Engineer: A methionine sits on a loop amid the site on our target, 5-formyltetrahydrofolate cyclo-ligase from Mediterraneibacter. Facing it is a 64-residue minibinder.

The target sequence: MEQKKDIRKRILKKRSQLSEKLWEEYSASIATLLISHPIFEEAEIVYGYMPIRNEVDTLPILEEAFRLHKKVALPKVLSKTEMQFFEVESFQELTPGAYGILEPQTEHPAMAEEGLMLMPGACFDRELHRIGYGGGYYDRFLEAHPHFTTAALAFTLQCLEQIPWDPHDIRPEYLFTEQEIRSRT

The starting binder, our first baseline: MKFSKNQKKRYRRLLKRHPNFSPSALLKFLIQQFILYYDDDDDDDFFEELENIYEFFKEIIEER

The two are predicted to dock like this:
């Protein structure tokens, strides 16, 4: 079995070679599937990420959350081992001004005990094991916050039949790809 | 690796649709997401990618 770091490097390289057109099309398909799913509809707060390096484009999902007056939180690394989420200044939280533009609030740590977490990653298998980026930040955060609904977003090219895993690795409850939705149940 | 043309377009659209979401706030969260990628041994591109994020920020500021 190939080691986690070798799989991560190989799959991230493959993802980096995805054309801009396909990246946009696949990301749009994933966003449509997620936005129409009950886990998004029911969520009052979405813990997301700002995509880089050909990660699934979360921006349409985050903009829909804003439009529906859901709270949005984004990650901040606090140390080599700790990640926290901070609420993004929302448009419903702005003070009225010219053209209806509201003033932004100061960033606040997100203190929700539950919500929808959108998870990036390098690779997933049929059992929804996840190889992340190597820092273990999501695994540690979710171990301390076990009541989140977890949805990984990935392209089909990141899905393998089987990957190596450790018992402490968090398995997302859902995986959304441009072709399907997988769930642990 | 540089931001793709489509990623840049989407971030510009975000800033246009949400004028109170500042370019500096966007830079802040992009850097945080990049830090989550950092792996001591396997990311030879760390500083190059950080420079790519900074170059994108410069483009946005210069367009205003």
């Amino acid at each position: 079995m190939e080691q986690k770091k070798d799989i991560r490097k190989r799959i991230l390289k493959k993802r980096s070679q995805l054309s801009e057109k396909l990246w946009e099309e696949y990301s749009a398909s994933i966003a449509t599937l997620l936005i129409s799913h009950p886990i998004f509809e029911e969520a009052e707060i979405v813990y997301g990420y700002m995509p880089i390096r050909n990660e699934v484009d979360t921006l349409p999902i985050l903009e829909e959350a804003f439009r529906l007056h859901k709270k949005v939180a984004l990650p901040k690394v606090l140390s080599k081992t700790e990640m926290q989420f901070f609420e993004v200044e929302s448009f419903q939280e702005l003070t009225p001004g010219a053209y209806g533009i509201l003033e932004p609030q100061t960033e606040h740590p997100a203190m929700a005990e539950e919500g929808l977490m959108l998870m990036p990653g390098a690779c997933f298998d049929r059992e929804l094991h996840r190889i992340g980026y190597g820092g273990g930040y999501y695994d540690r955060f979710l171990e301390a916050h076990p009541h989140f609904t977890t949805a990984a977003l990935a392209f089909t090219l990141q899905c393998l039949e089987q990957i190596p895993w450790d018992p402490h690795d968090i398995r997302p409850e859902y995986l959304f790809t441009e072709q399907e939705i997988r769930s642990r149940t | 690796m540089k931001f793709s043309k489509n990623q840049k377009k989407r971030y510009r659209r975000l800033l246009k649709r949400h004028p109170n979401f500042s370019p500096s706030a966007l830079l802040k969260f992009l850097i945080q997401q990049f830090i989550l990628y950092y792996d001591d041994d396997d990311d030879d591109d760390f500083f190059e990618e950080l420079e790519n994020i900074y170059e994108f920020f410069k483009e946005i500021i210069e367009e205003r």

Analyst: That is the target's Met50. All structures and binding outcomes here are computed, and none is measured.

Engineer: What does Asn6Gln do in the binder's first helix?

Analyst: It ranks about the same. Both amides hydrogen-bond to the target's Glu24, and the longer one lies against that residue instead of Glu20. Either length seems to fit, and the baseline stays.

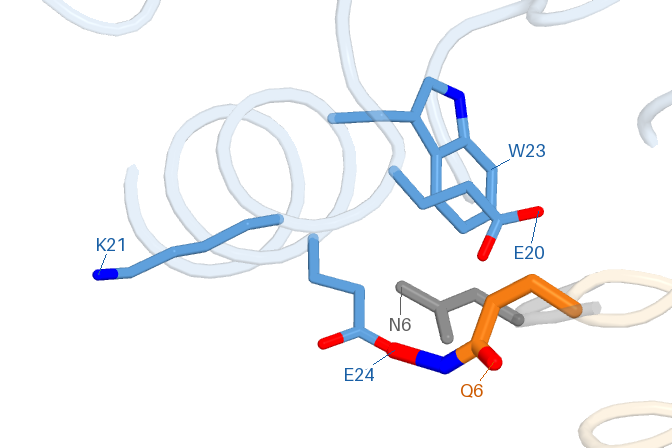
Asn6Gln near target Glu20 and Glu24, with the old side chain gray, the new one orange and target residues blue. Only one of the repeated predictions is pictured each time, with dashes for its possible hydrogen bonds; the discussion ignores those that don't recur across predictions.

Engineer: And Asn20Asp, in the following loop?

Analyst: There is no real predicted change. Asn20 rests on the target's Leu94, whereas aspartate only grazes Phe91, suggesting a peripheral position.

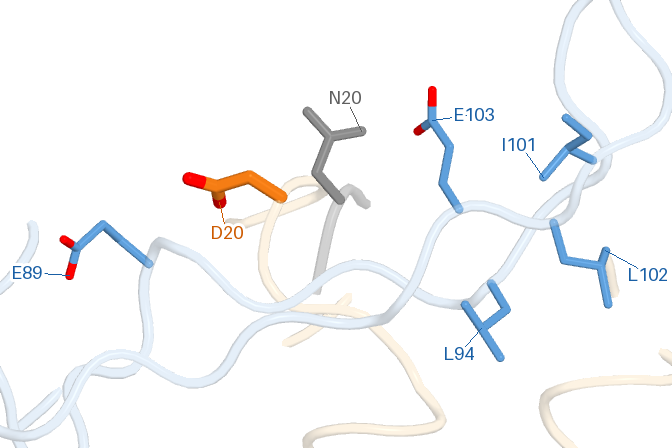
Asn20Asp with target Glu89, Leu94 and Glu103.

Engineer: What about Arg10Lys with Phe29Met?

Analyst: The calculation rates it level with the baseline. Lysine keeps the salt bridge to the target's Asp57 but loses the one to Glu24. Methionine, in the second helix, retains the target's Leu74 and Val88 and adds Met50. The pose shifts, and the gains and losses may cancel.

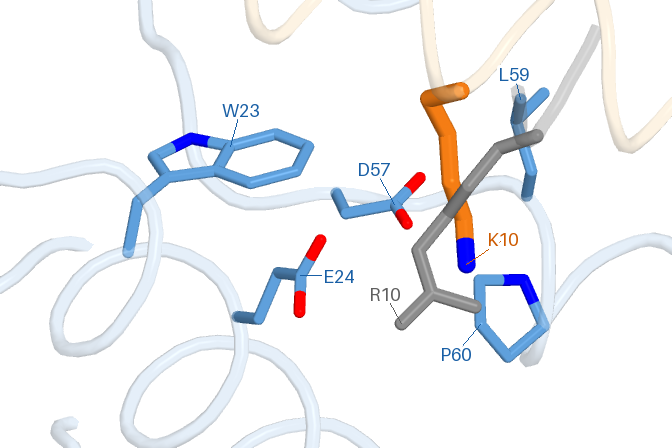
Arg10Lys with target Trp23, Glu24 and Asp57.

Engineer: How does Leu14Glu with Leu36Ala fare?

Analyst: It is a large predicted loss, with no reliable pose. Leu14 lies against the target's Glu63, where another acid could be repelled. Leu36 fills a hydrophobic patch of target Val77, Met83 and Tyr137 that alanine would probably leave underfilled. Either replacement could be responsible.

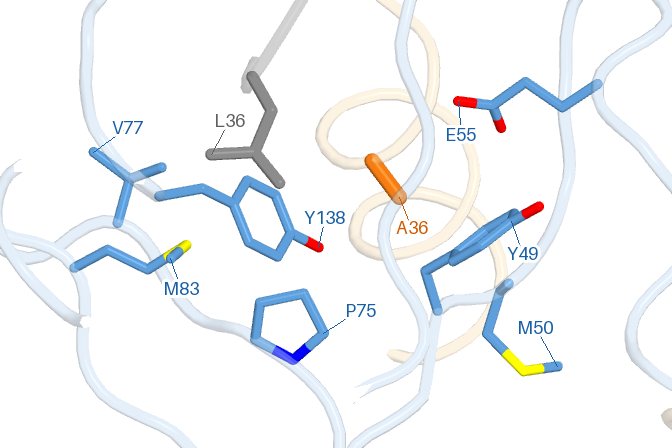
Leu36Ala, laid onto the earlier pose, with target Val77, Met83 and Tyr138.

Engineer: Suppose we combine Met1Leu, Phe3Leu and Tyr11Phe.

Analyst: That ranks worse, and its placement is uncertain. Met1 hardly reaches the target, while Phe3 leans on its Ile52. Tyr11 contacts target Met50 and Leu59 and hydrogen-bonds to the Pro51 backbone. Phenylalanine has no hydroxyl to offer, a plausible cost that this design does not isolate.

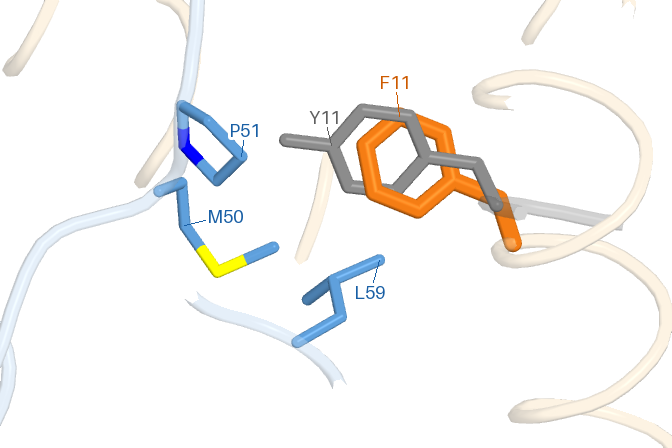
Tyr11Phe with target Met50, Pro51 and Leu59.

Engineer: What happens with Arg17Leu alone?

Analyst: The calculation disfavors it and finds no dependable pose. Arg17, in the first helix, forms a salt bridge with the target's Glu63. Leucine cannot, so that charge pair probably helps position the binder.

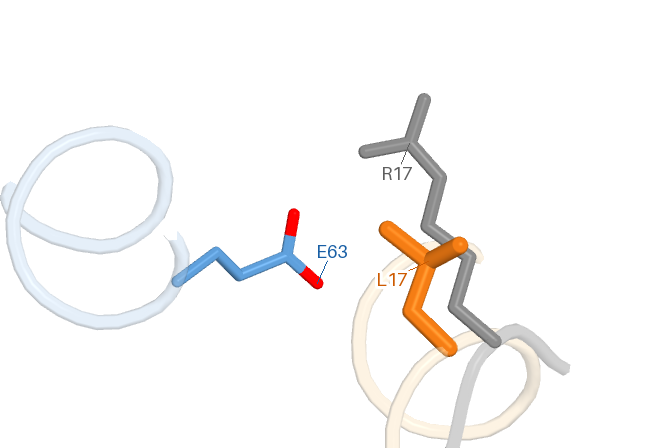
Arg17Leu, laid onto the earlier pose, with target Glu63.

Engineer: And Asp42Ala, in the binder's acidic loop?

Analyst: It is a predicted loss, again without a trustworthy pose. Asp42 has no consistent contact with the target, so the contacts do not explain this one.

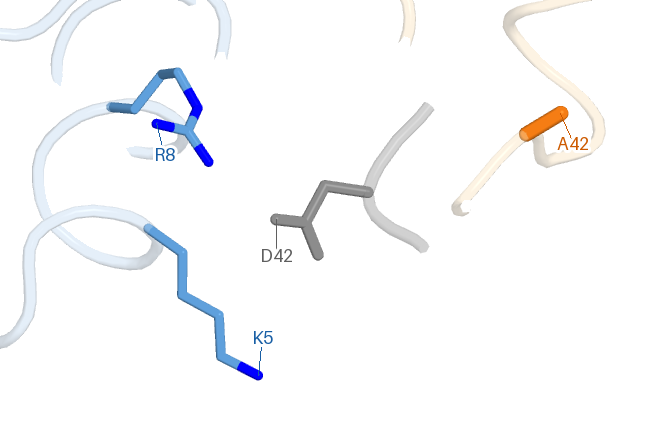
Asp42Ala, laid onto the earlier pose, with target Lys5 and Arg8.

Engineer: How about Leu26Met, Tyr37Phe and Asp45Gln?

Analyst: The design ranks worse, with its pose in doubt. Leu26 and Asp45 only brush the target, but Tyr37, on the second helix, hydrogen-bonds to its Arg15, Glu55 and Tyr133. Leaving a nonpolar ring among those groups may be the cost, though the other replacements could contribute.

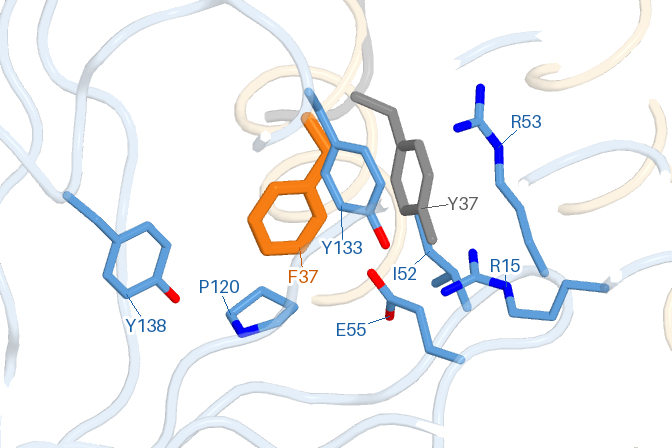
Tyr37Phe with target Arg15, Glu55 and Tyr133.

Engineer: Take Lys28His, Leu36Tyr and Glu49Tyr.

Analyst: The ranking is essentially unchanged. His28 picks up target Lys76 and Phe91. Tyr36 trades target Val77 and Met83 for Pro120, Tyr133 and Tyr138, plus a hydrogen bond to Arg130. The binder's residue 49 gives up the target's Arg53, and in the shifted pose Tyr37 loses two hydrogen bonds. The starting design remains the baseline.

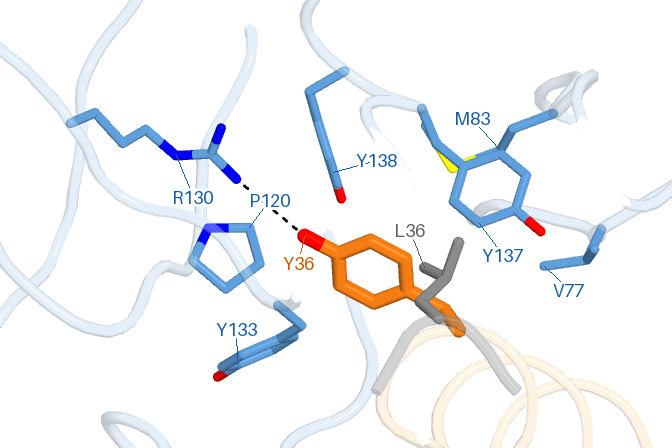
Leu36Tyr with target Arg130, Tyr133, Tyr137 and Tyr138.

Engineer: What of Asn6Gln together with Lys28Glu and Tyr37Gln?

Analyst: This is a predicted gain, and all three enter the baseline. Lys28 had no lasting contact, whereas glutamate forms a salt bridge with the target's Lys76. Gln37 is smaller than tyrosine but still hydrogen-bonds to target Glu55 and touches Ile52 and Tyr133. Gln6 made no difference alone, which points toward the other two without separating them.

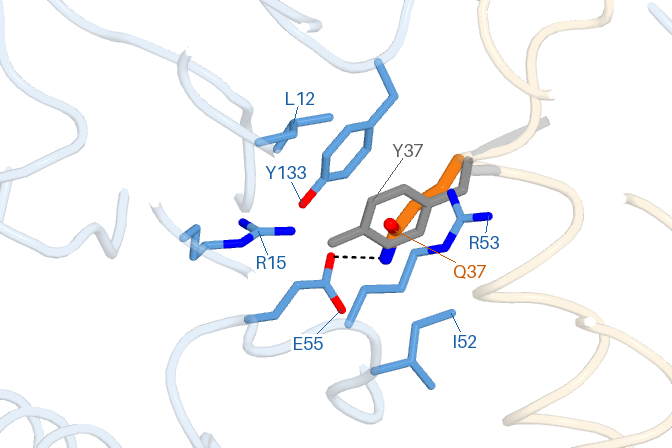
Tyr37Gln with target Ile52, Glu55 and Tyr133.

Engineer: Does Met1Gln matter, at the binder's tip?

Analyst: It ranks much like the baseline and is not kept. Met1 now rests on target Ile52 and Arg53, while glutamine merely skims Arg53. That terminal packing appears dispensable.

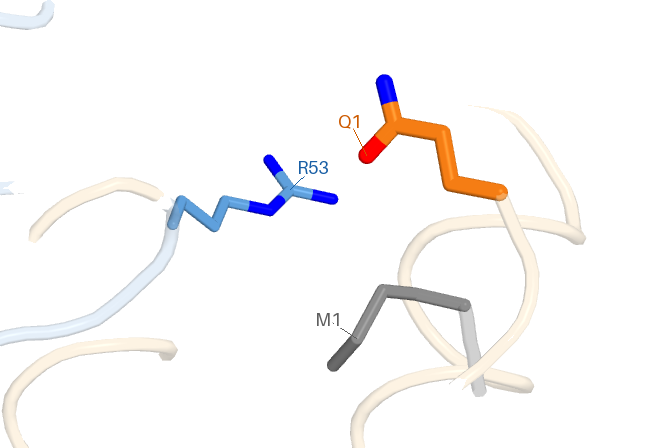
Met1Gln with target Arg53, the old binder laid onto the new pose.

Engineer: What does Arg10Phe do?

Analyst: It ranks worse. The salt bridge to the target's Asp57 gives way to ring contacts with Met50, Pro51, Asp57 and Leu59. The pose moves, and the binder's Tyr11 loses the target's Leu59. Since lysine was tolerated in an earlier combination, positive charge probably suits this spot better than extra packing.

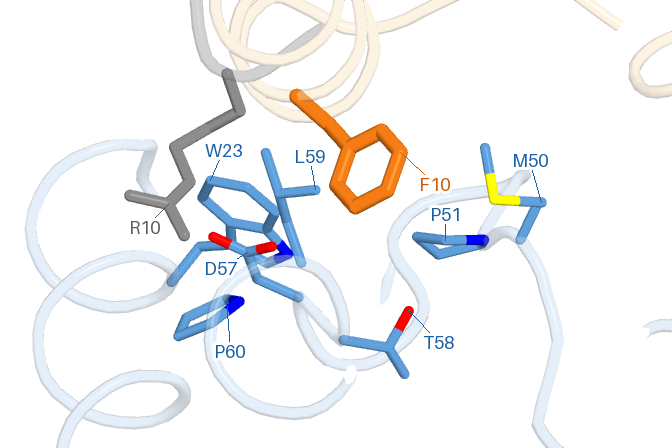
Arg10Phe with target Met50, Pro51, Asp57 and Leu59.

Engineer: And Pro19Leu with Gln37Val?

Analyst: The calculation strongly disfavors the pair and cannot place the binder with confidence. Valine cannot make Gln37's hydrogen bond to the target's Glu55, and its branching suits helices less well. Pro19 makes no regular target contact but may shape its loop, so the cause stays open.

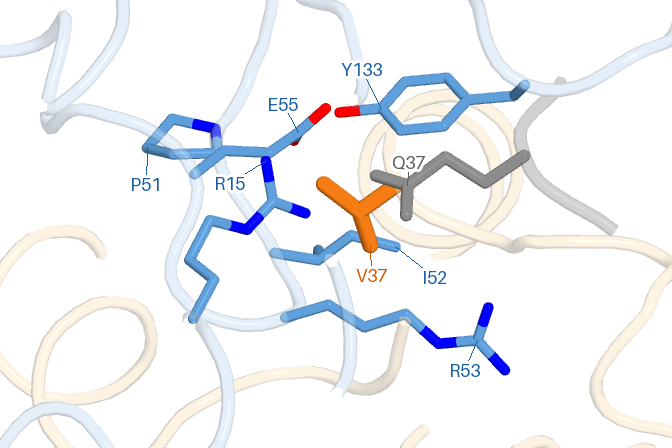
Gln37Val, laid onto the earlier pose, with target Ile52, Glu55 and Tyr133.

Engineer: How does Glu49Met fare, on the third helix?

Analyst: It gives a predicted loss. In this baseline Glu49 has a salt bridge to the target's Arg53, while methionine just leans on Ile52. The missing charge pair is a likely reason. Tyrosine was tolerated here, but with other replacements and before that bridge appeared.

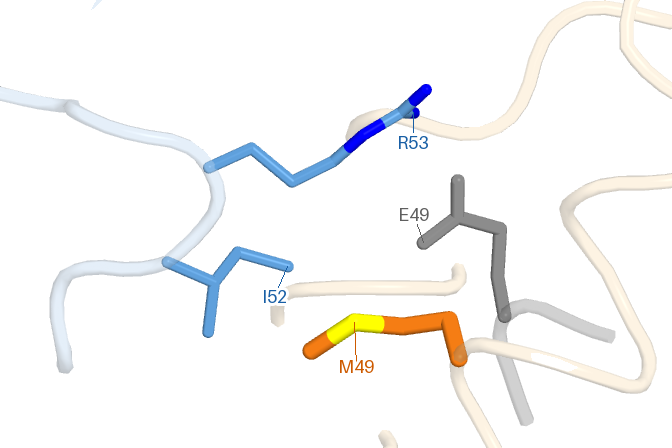
Glu49Met with target Ile52 and Arg53.

Engineer: What about Gln7Glu with Leu36Ile?

Analyst: It ranks better, and both join the baseline. Residue 7, in the first helix, leaves the target's Trp23 for a salt bridge with Arg53. Ile36 keeps target Val77 and exchanges Tyr133 and Tyr138 for Pro75, Met83 and Tyr137. Charge pairing, hydrophobic fit or both may help, even though the binder's Arg10 loses its bridge to the target's Asp57.

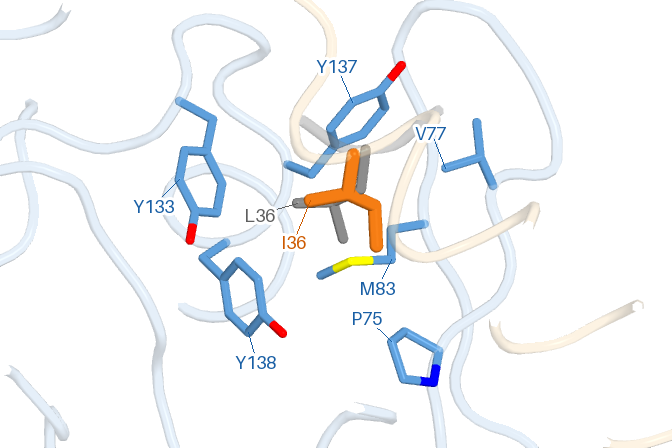
Leu36Ile with target Pro75, Val77, Met83 and Tyr137.

Engineer: And Phe29Ala by itself?

Analyst: The calculation favors it, so it becomes the baseline. The ring touched target Met50, Leu74, Lys76 and Val88, and alanine keeps only Met50. However, the binder's Glu28 gains target Phe91 and Leu94, and its Arg13 pairs with the target's Glu63. Removing bulk may let the neighboring residues settle more comfortably.

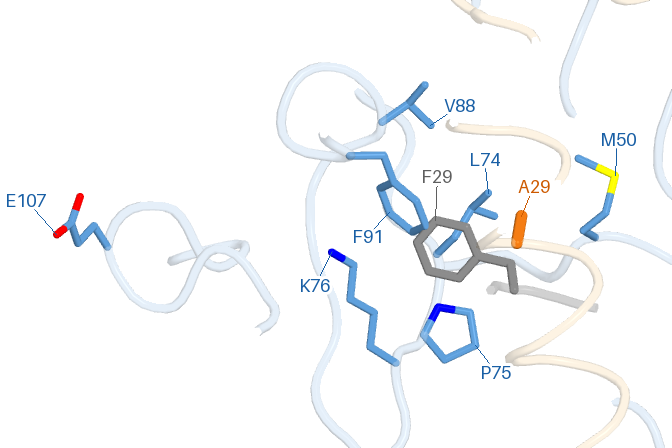
Phe29Ala with target Met50, Leu74, Lys76 and Val88.

Engineer: Consider Tyr11Leu, Phe21Ile and Gln32Glu.

Analyst: That ranks far worse. Leu11 retains none of tyrosine's steady contacts. Phe21, in the loop, covered target Met50, Phe66, Leu74 and Val88, while isoleucine reaches only Phe91. Glu32 preserves the hydrogen bond to the target's Val77 backbone. The pose shifts and the salt bridges from binder Glu7 to Arg53 and Arg13 to Glu63 break. The lost aromatic rings are the likelier cause, though neither is isolated.

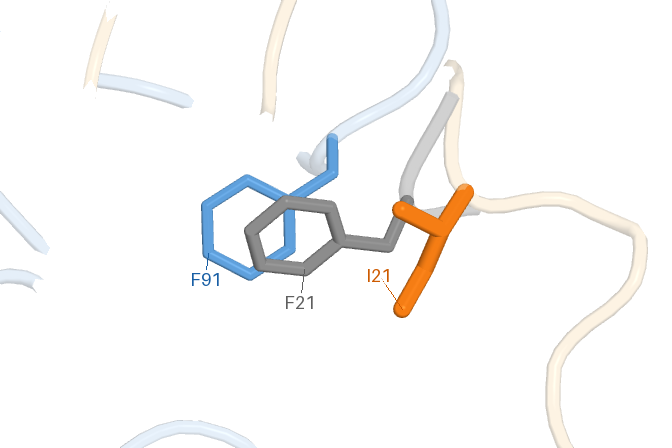
Phe21Ile with target Phe91, the old binder laid onto the new pose.

Engineer: What comes of Tyr11Met, Ala29Leu and Gln33Tyr?

Analyst: A large predicted loss, with no credible pose. Methionine cannot reproduce Tyr11's hydrogen bond, and leucine restores bulk beside the target's Met50. Tyrosine may crowd the spot where Gln33 fits against target Tyr49 and Ile52 and hydrogen-bonds to Glu55. Their shares cannot be told apart.

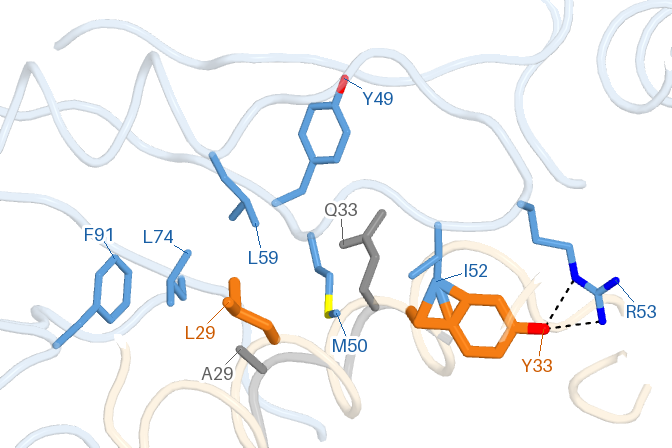
Gln33Tyr and Ala29Leu with target Tyr49, Met50 and Ile52.

Engineer: Which design comes out best overall?

Analyst: The one carrying Asn6Gln, Gln7Glu, Lys28Glu, Phe29Ala, Leu36Ile and Tyr37Gln. It ranks far better than the start, with a confidently predicted interface.

Its sequence: MKFSKQEKKRYRRLLKRHPNFSPSALLEALIQQFIIQYDDDDDDDFFEELENIYEFFKEIIEER

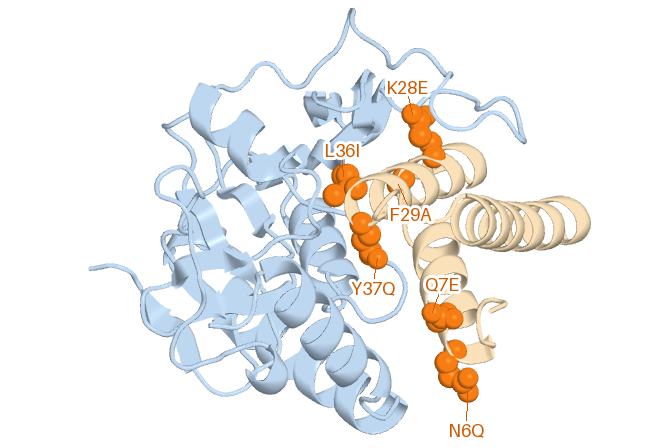
The whole final complex, with the target pale blue, the binder pale orange and side chains that differ from the start as orange spheres.

Engineer: So what does this target want from a binder?

Analyst: The predictions favor hydrophobic cover around the target's Met50, from binder Tyr11, Leu14 and Phe21, with a small residue at 29 and isoleucine at 36 against target Val77 and Met83. Around that they favor complementary charges: binder Arg10 facing Glu24 or Asp57, Arg13 and Arg17 facing Glu63, Glu28 facing Lys76, and Glu7 and Glu49 facing Arg53. Glutamines at binder positions 33 and 37 supply hydrogen bonds to the target's Glu55.

They argue against hydrophobic replacements for binder Arg10, Arg17 or Glu49, and against alanine at 42. Designs that lose Tyr11 or Phe21, or make position 37 nonpolar, also rank worse, though that evidence comes only from combined replacements.